Designing a nanobody against a DUF2513 domain protein

How can a binder grip a surface that mixes oily side chains, positive charges and exposed backbone? Each calls for different chemistry, and all lie close together at this site on a DUF2513 domain-containing protein from Gammaproteobacteria.

Target sequence: MKIDHDYLKGLLEAFEDSGEPQTNIKLLLAQGYDYRTPEFLFHMRLLADRYLISRTNGGMGFGFSEASDSGGSWAVMPLRLTADGHDFLETMRNKEVWNTVKTGFKDASIGTLVDVSKRLFDGYVQKKIDGLLEQ

Starting nanobody: QVQLVETGGGLVQAGGSLRLSCAASGNTFSELDMGWFRQAPGKQRELVAAIPPKGFKLYADSVKGRFTISRDNTKGSVYLQMNSLKPEDTAVYYCAATRAPYTEDDYDYWGRGTQVTVSS

Here is the predicted structure of the unmutated complex.
Amino acid sequence: MKIDHDYLKGLLEAFEDSGEPQTNIKLLLAQGYDYRTPEFLFHMRLLADRYLISRTNGGMGFGFSEASDSGGSWAVMPLRLTADGHDFLETMRNKEVWNTVKTGFKDASIGTLVDVSKRLFDGYVQKKIDGLLEQ
Amino acid sequence: QVQLVETGGGLVQAGGSLRLSCAASGNTFSELDMGWFRQAPGKQRELVAAIPPKGFKLYADSVKGRFTISRDNTKGSVYLQMNSLKPEDTAVYYCAATRAPYTEDDYDYWGRGTQVTVSS
């Protein structure tokens, strides 16, 4: 399964859109991110692998268990967007950064997407700083 | 339009096991999202486990690893295997069903419930 960039961004936004400092897979379902699907598992694994999301208690995992006889299952547990997750989402909100990433790096790994987005975003921040200093 | 009948409740000692069964009547069982809920005295009803017609199961964190939900679409039945039972598992257990995949709280059909009592 390949990374769906719009799905990935929307999933991170769903974590942020919680009115609480945490969310869970039941709340994510209500926002259209269906825990029953392989697409949800795939993208949640990528976010967890890069520590963009975490359990609120600092524990391991994110609620999914592999089971060879039943295909897998979820436990409902509190999850949060980490600081690194918030930083990545911030880069995605820059239309020029995110459009460049989606078109120029569409088949890149999650680690490459995070790194490239950060580098491009830092360039835009530097341009803004330069512009403010020339006022 | 769907009737649900639970069986298999009873009294068991802590550490023991029980298997709950839910027979569903009606010809749309294979399309239904099935769940087990429980309600202890003085507490709100809570989801224990859910099994969709297709895709991944869901468990309450407190029962994960101890309880297993399964379904038999040919027989129109859903099951809850409960192992390593604790006194905290004492409750009335309800089978429930829905077609509304967008919210877990909107179950349309409910059984009468079966009592599970776990003695210390």

Every structure and outcome here comes from a model's prediction, and none from an experiment. Residues are numbered sequentially along each chain, without an antibody numbering scheme. All edits are to the nanobody, and each design is compared with its parent, the best design up to that point.

At the start, the nanobody's CDR2 loop lies along target residues Ser73 to Val76. Its CDR1 and CDR3 loops form salt bridges with target Arg36 and Lys26, respectively.

With Phe56 to Gln in CDR2, is predicted binding tightened or loosened? Greatly loosened, by the look of it. The parent's ring nestles among target Arg36, Thr37, Pro38, Leu41, Phe64, Gly71, Gly72 and Trp74. With Gln, the model cannot place the nanobody reliably. A flexible amide probably fills this largely nonpolar pocket poorly.

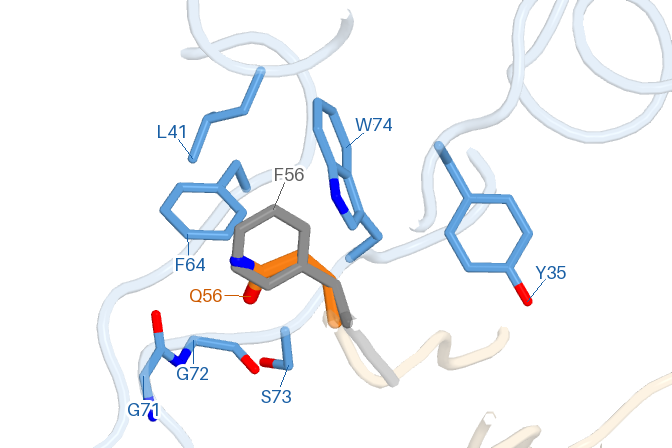
Phe56 to Gln near target Leu41, Phe64 and Trp74, with the old side chain gray, the new one orange and target residues blue. Dashes in these pictures mark polar contacts in a single prediction; the text follows the consensus of the predictions, so the two can differ.

Does the design with Asp33 to Ile in CDR1 and Pro52 to Leu in CDR2 bind less well than the parent? Yes, far less well in the prediction. In the parent, Asp33 pairs with the charge of target Arg36 while Pro52 rests against it. The new design has no dependable pose. Losing the charge or reshaping the loop could each be responsible.

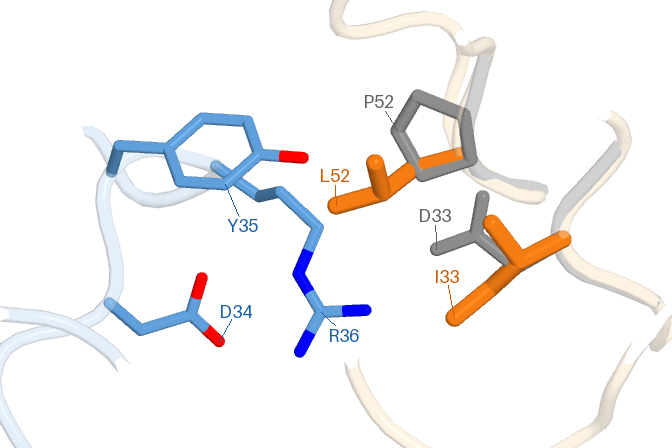
Asp33 to Ile and Pro52 to Leu, overlaid on the parent's pose near target Tyr35 and Arg36.

Does predicted binding rise after Glu104 to Leu in CDR3? Yes, it rises. Glu forms a salt bridge with target Lys26, whereas Leu lies against Lys26, Leu29 and Tyr35. The nanobody's Asp105 takes over the salt bridge, though its Leu58 loses touch with target Trp74. The likely benefit is covering a hydrophobic patch while keeping the charge paired. This design becomes the parent.

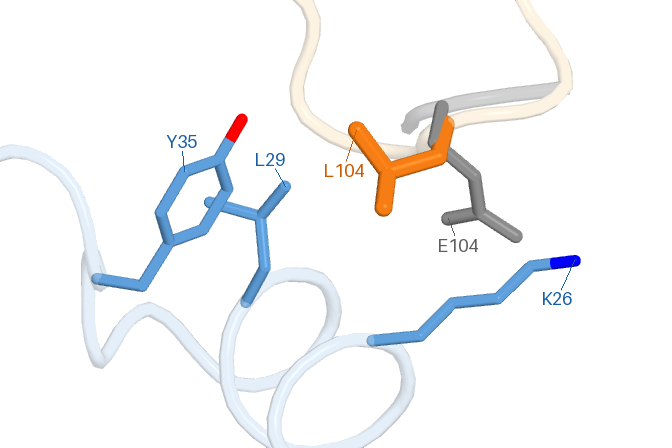
Glu104 to Leu beside target Lys26, Leu29 and Tyr35.

Is the design with Pro52 to Ala and Tyr59 to Trp, both in CDR2, a poorer binder? Yes, it is predicted to be much poorer. The parent's Pro52 touches target Arg36, and its Tyr59 leans on target Ser73 while making backbone hydrogen bonds to Trp74 and Val76. No convincing complex emerges after the edits. A looser loop or a bulkier ring might disturb that alignment.

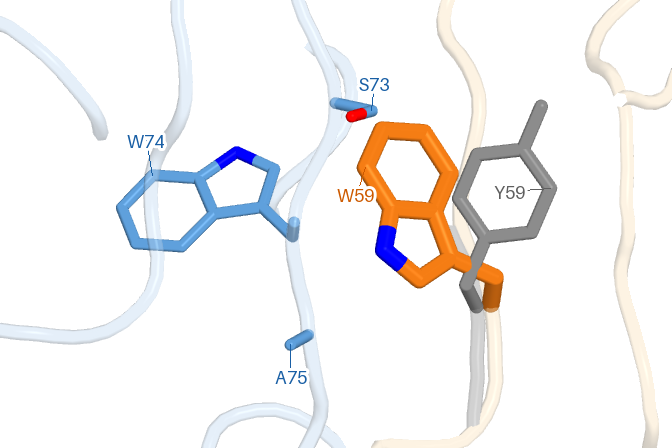
Tyr59 to Trp, overlaid on the parent's pose beside target Ser73, Trp74 and Ala75.

Does modelled binding survive Ala100 to Arg in CDR3? Yes, it stays about the same. Ala only grazes target Arg36, and Arg finds no lasting partner. The nanobody's Tyr102 gains contact with target Leu29 and Gly32, without evident benefit. The parent is kept.

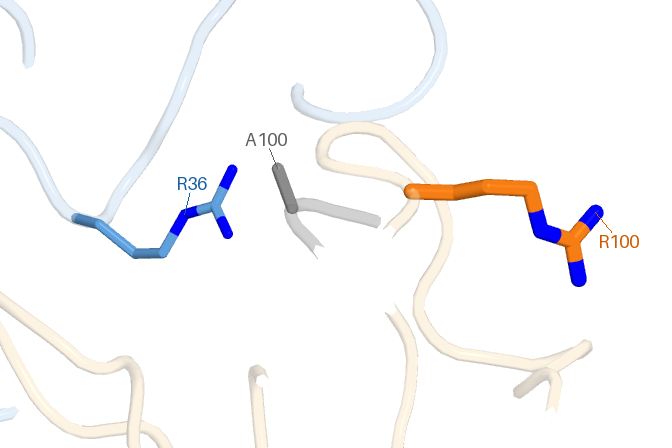
Ala100 to Arg near target Arg36.

What is the expected outcome of Leu58 to Glu in CDR2? Binding is likely to be severely impaired. Leu sits against target Ile25, Tyr35 and Val76, and with Glu the pose becomes uncertain. Burying a carboxylate among these side chains would probably cost favorable contacts with water and offer little in return.

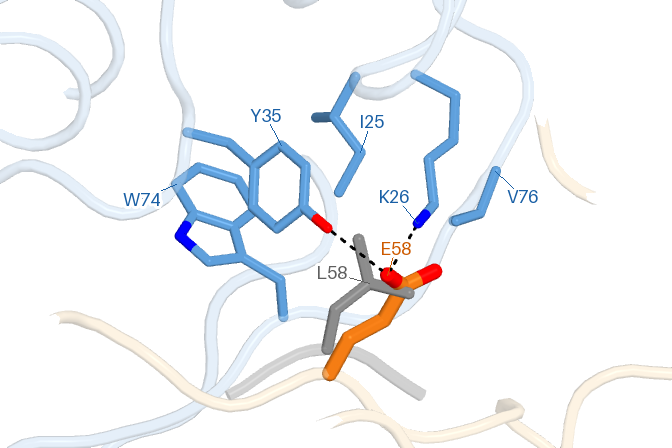
Leu58 to Glu near target Ile25, Tyr35 and Val76.

With Asp33 to Glu and Phe56 to Trp, is predicted binding tightened or loosened? Loosened, it appears. Glu33 keeps the salt bridge to target Arg36 and adds a hydrogen bond to Tyr35. Trp56 still occupies the pocket, but loses contact with target Thr37 and the backbone hydrogen bond to Arg36. The larger ring may displace the loop, although the paired edits leave the cause open.

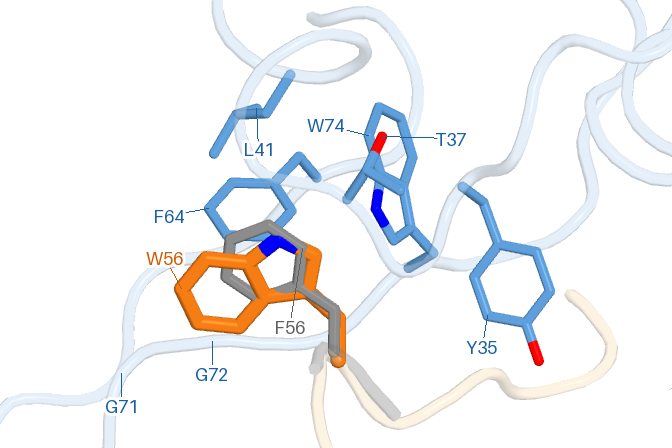
Phe56 to Trp among target Thr37, Leu41, Phe64 and Trp74.

Is the design with Lys57 to Leu in CDR2 and Tyr102 to Thr in CDR3 expected to bind less well? No, it is expected to bind better. Leu57 keeps the contact with target Ser73 and the backbone hydrogen bonds to Gly72 and Trp74. Thr102, like Tyr, just brushes target Leu29 and Ala30. Elsewhere, the nanobody's Phe56 and Pro101 gain contact with target Pro38 and Arg36, respectively. The edited residues' own contacts do not explain the gain. Both edits pass into the new parent.

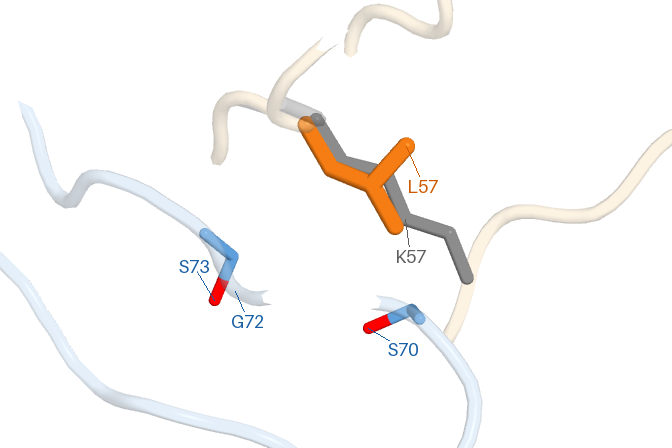
Lys57 to Leu beside target Ser70, Gly72 and Ser73.

Does computed binding rise after Leu58 to Gln and Pro101 to Val in CDR3? No, it falls sharply. The parent's Leu58 covers target Ile25, Tyr35 and Val76, while its Pro101 touches Arg36 and hydrogen bonds to it through the backbone. The edited nanobody cannot be positioned with confidence. As with Glu, polarity at position 58 is a plausible cause, but Val101 may contribute.

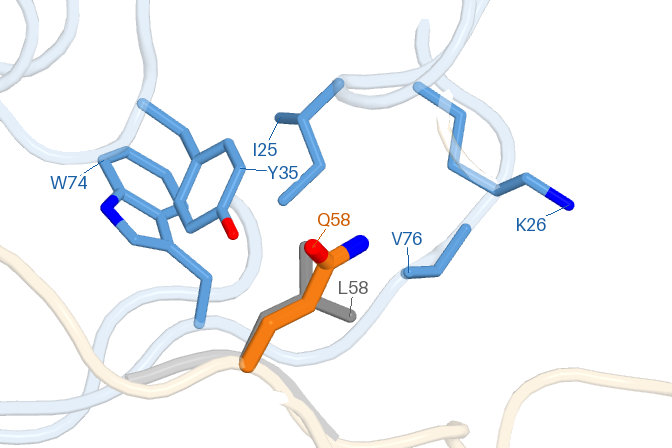
Leu58 to Gln, overlaid on the parent's pose near target Ile25, Tyr35 and Val76.

Does Phe56 to Tyr make a poorer binder? No, the model suggests an equivalent one. Tyr retains the backbone hydrogen bond to target Arg36 and the pocket contacts, except with Trp74. A six-membered ring seems to fit with or without a hydroxyl. The parent keeps Phe.

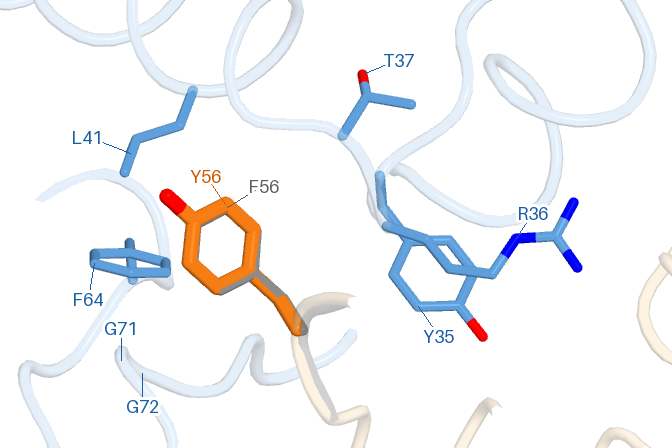
Phe56 to Tyr among target Arg36, Leu41 and Phe64.

Does predicted binding survive Phe56 to Tyr combined with Asp108 to Ala in CDR3? Yes, essentially intact. Tyr56 sits as it does alone, and neither Asp nor Ala at 108 holds on to the target, so that charge appears dispensable. Neither edit is retained.

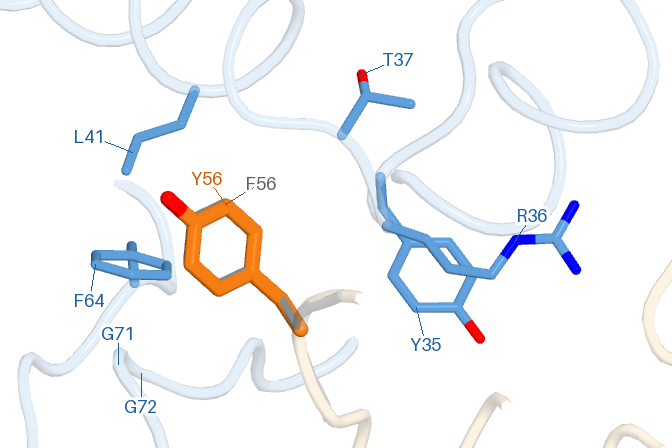
Phe56 to Tyr beside target Tyr35, Thr37 and Gly72.

What should we expect from Asp33 to Glu with Thr103 to Asp in CDR3? Binding is likely comparable to the parent's. Glu33 again keeps the salt bridge to target Arg36 and adds a hydrogen bond to Tyr35. Asp103 gives up the faint contact of Thr with target Leu29 and Ala30. Glu33 seems tolerated, which points toward Trp56 as the cause of the earlier loss. The parent stands.

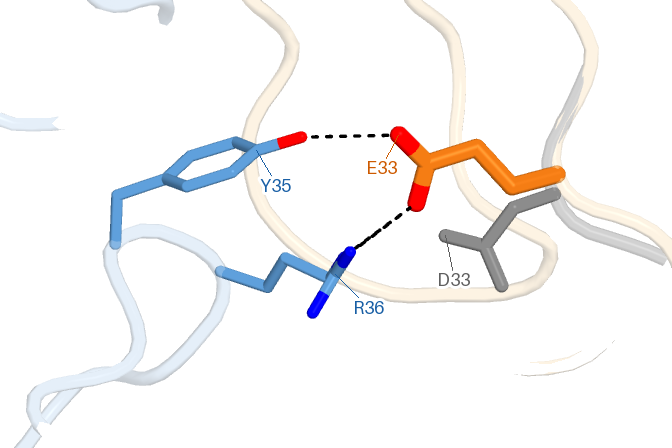
Asp33 to Glu beside target Tyr35 and Arg36.

With Leu57 to Ile and Pro101 to Glu, is modelled binding tightened or loosened? Loosened, by the look of it. Ile57 loses the backbone hydrogen bond to target Gly72, and the neighboring Phe56 slips off target Pro38. Glu101 trades the packing and backbone hydrogen bond of Pro for a salt bridge with target Arg36. That new charge pair apparently cannot offset the combined losses.

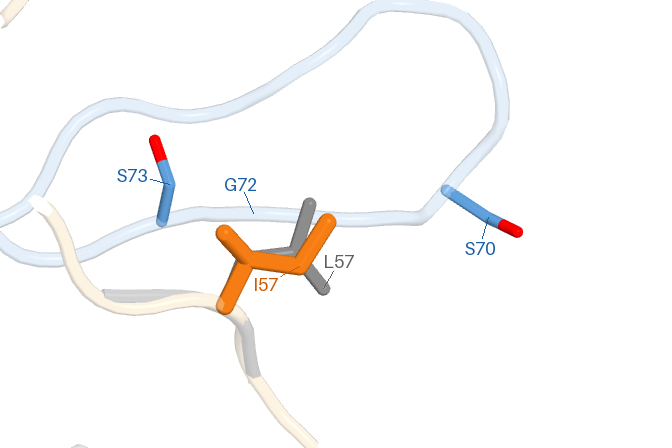
Leu57 to Ile near target Ser70, Gly72 and Ser73.

Does the design with Phe56 to Ser and Tyr59 to Asp bind less well? Yes, predicted binding is far weaker. The parent's rings fill the pocket by target Phe64 and rest on target Ser73, respectively. Without them, the model settles on no credible arrangement. Small polar side chains probably leave too much surface uncovered, though their separate effects are unknown.

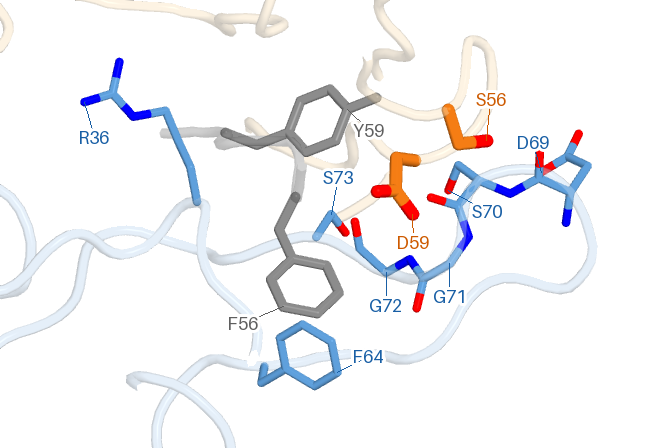
Phe56 to Ser and Tyr59 to Asp, overlaid on the parent's pose near target Arg36, Phe64 and Ser73.

Does predicted binding rise after Gly55 to Tyr in CDR2 and Ala100 to Tyr? No, it drops steeply. Both original residues skim target Arg36. Tyr55 reaches target Pro38, while Tyr100 makes no persistent contact. The nanobody's Asp33 and Leu58 gain packing against target Arg36 and Trp74, respectively, but its Phe56 loses the backbone hydrogen bond to Arg36. Gly may permit a loop shape that Tyr resists, though neither edit is tested alone.

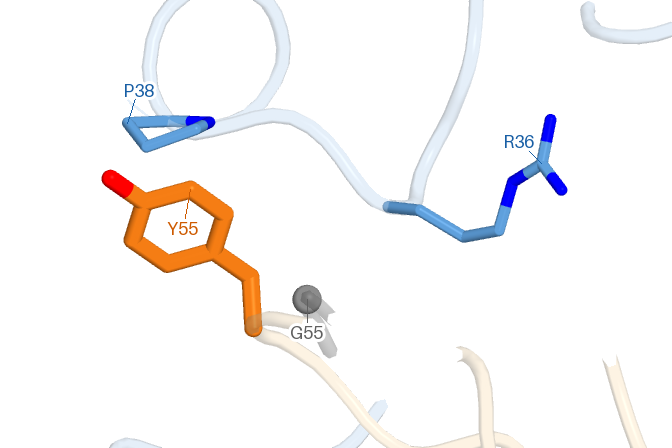
Gly55 to Tyr near target Arg36 and Pro38.

Is the design with Ala100 to Arg and Pro101 to Leu a poorer binder? No, it is predicted to be a better one. Arg100 again finds no stable partner. Leu101 gives up the backbone hydrogen bond of Pro to target Arg36, but spreads across Leu29, Tyr35 and Arg36. Since Arg100 alone changes little in an earlier parent, this wider hydrophobic contact is the likelier cause. Both edits are kept.

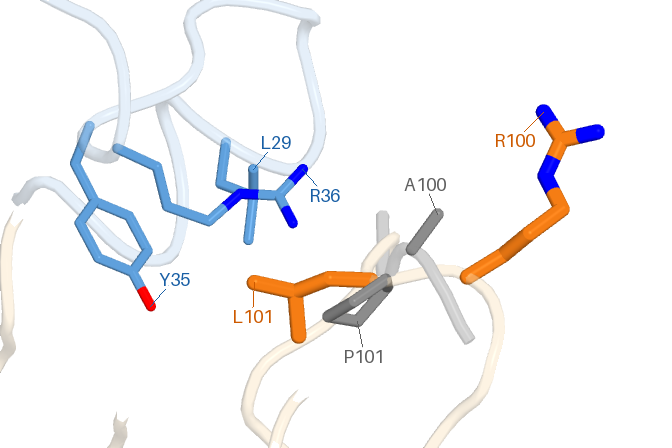
Ala100 to Arg and Pro101 to Leu near target Leu29, Tyr35 and Arg36.

This design is the best overall, with a confidently modelled interface and far better predicted binding than the start. It carries Lys57 to Leu, Ala100 to Arg, Pro101 to Leu, Tyr102 to Thr and Glu104 to Leu.

Final nanobody: QVQLVETGGGLVQAGGSLRLSCAASGNTFSELDMGWFRQAPGKQRELVAAIPPKGFLLYADSVKGRFTISRDNTKGSVYLQMNSLKPEDTAVYYCAATRRLTTLDDYDYWGRGTQVTVSS

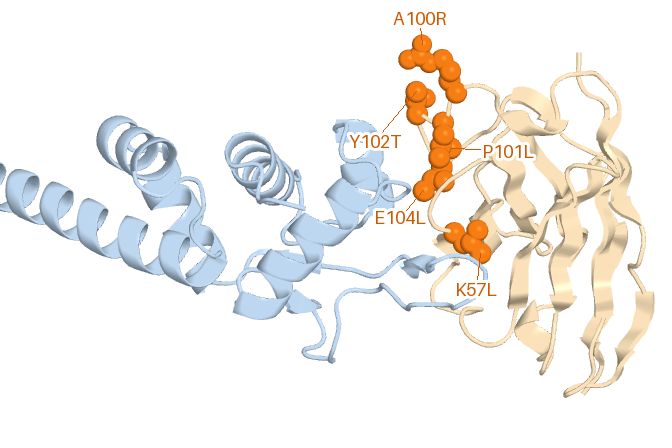
The final complex, with the target pale blue, the nanobody pale orange and side chains that differ from the start as orange spheres.

What does this target want from a binder? The predictions favor a CDR2 with Phe or Tyr at 56, filling the pocket by target Leu41 and Phe64, and Leu at 58, covering target Ile25, Tyr35 and Val76. Leu57 and Tyr59 supply backbone hydrogen bonds to target Gly72, Trp74 and Val76, while the framework's Lys64 hydrogen bonds to target Ser65 and Ser73. In CDR3, the favored design places Leu at 101 and 104 over target Leu29 and Tyr35. Acidic side chains at 33 and 105 pair with target Arg36 and Lys26, respectively.

The predictions argue against replacing the ring at 56 or the Leu at 58 with nonaromatic polar residues. Less certainly, because the evidence comes from paired edits, they discourage Trp at 56, removing the charge at 33, and replacing Pro52, Gly55 or Tyr59.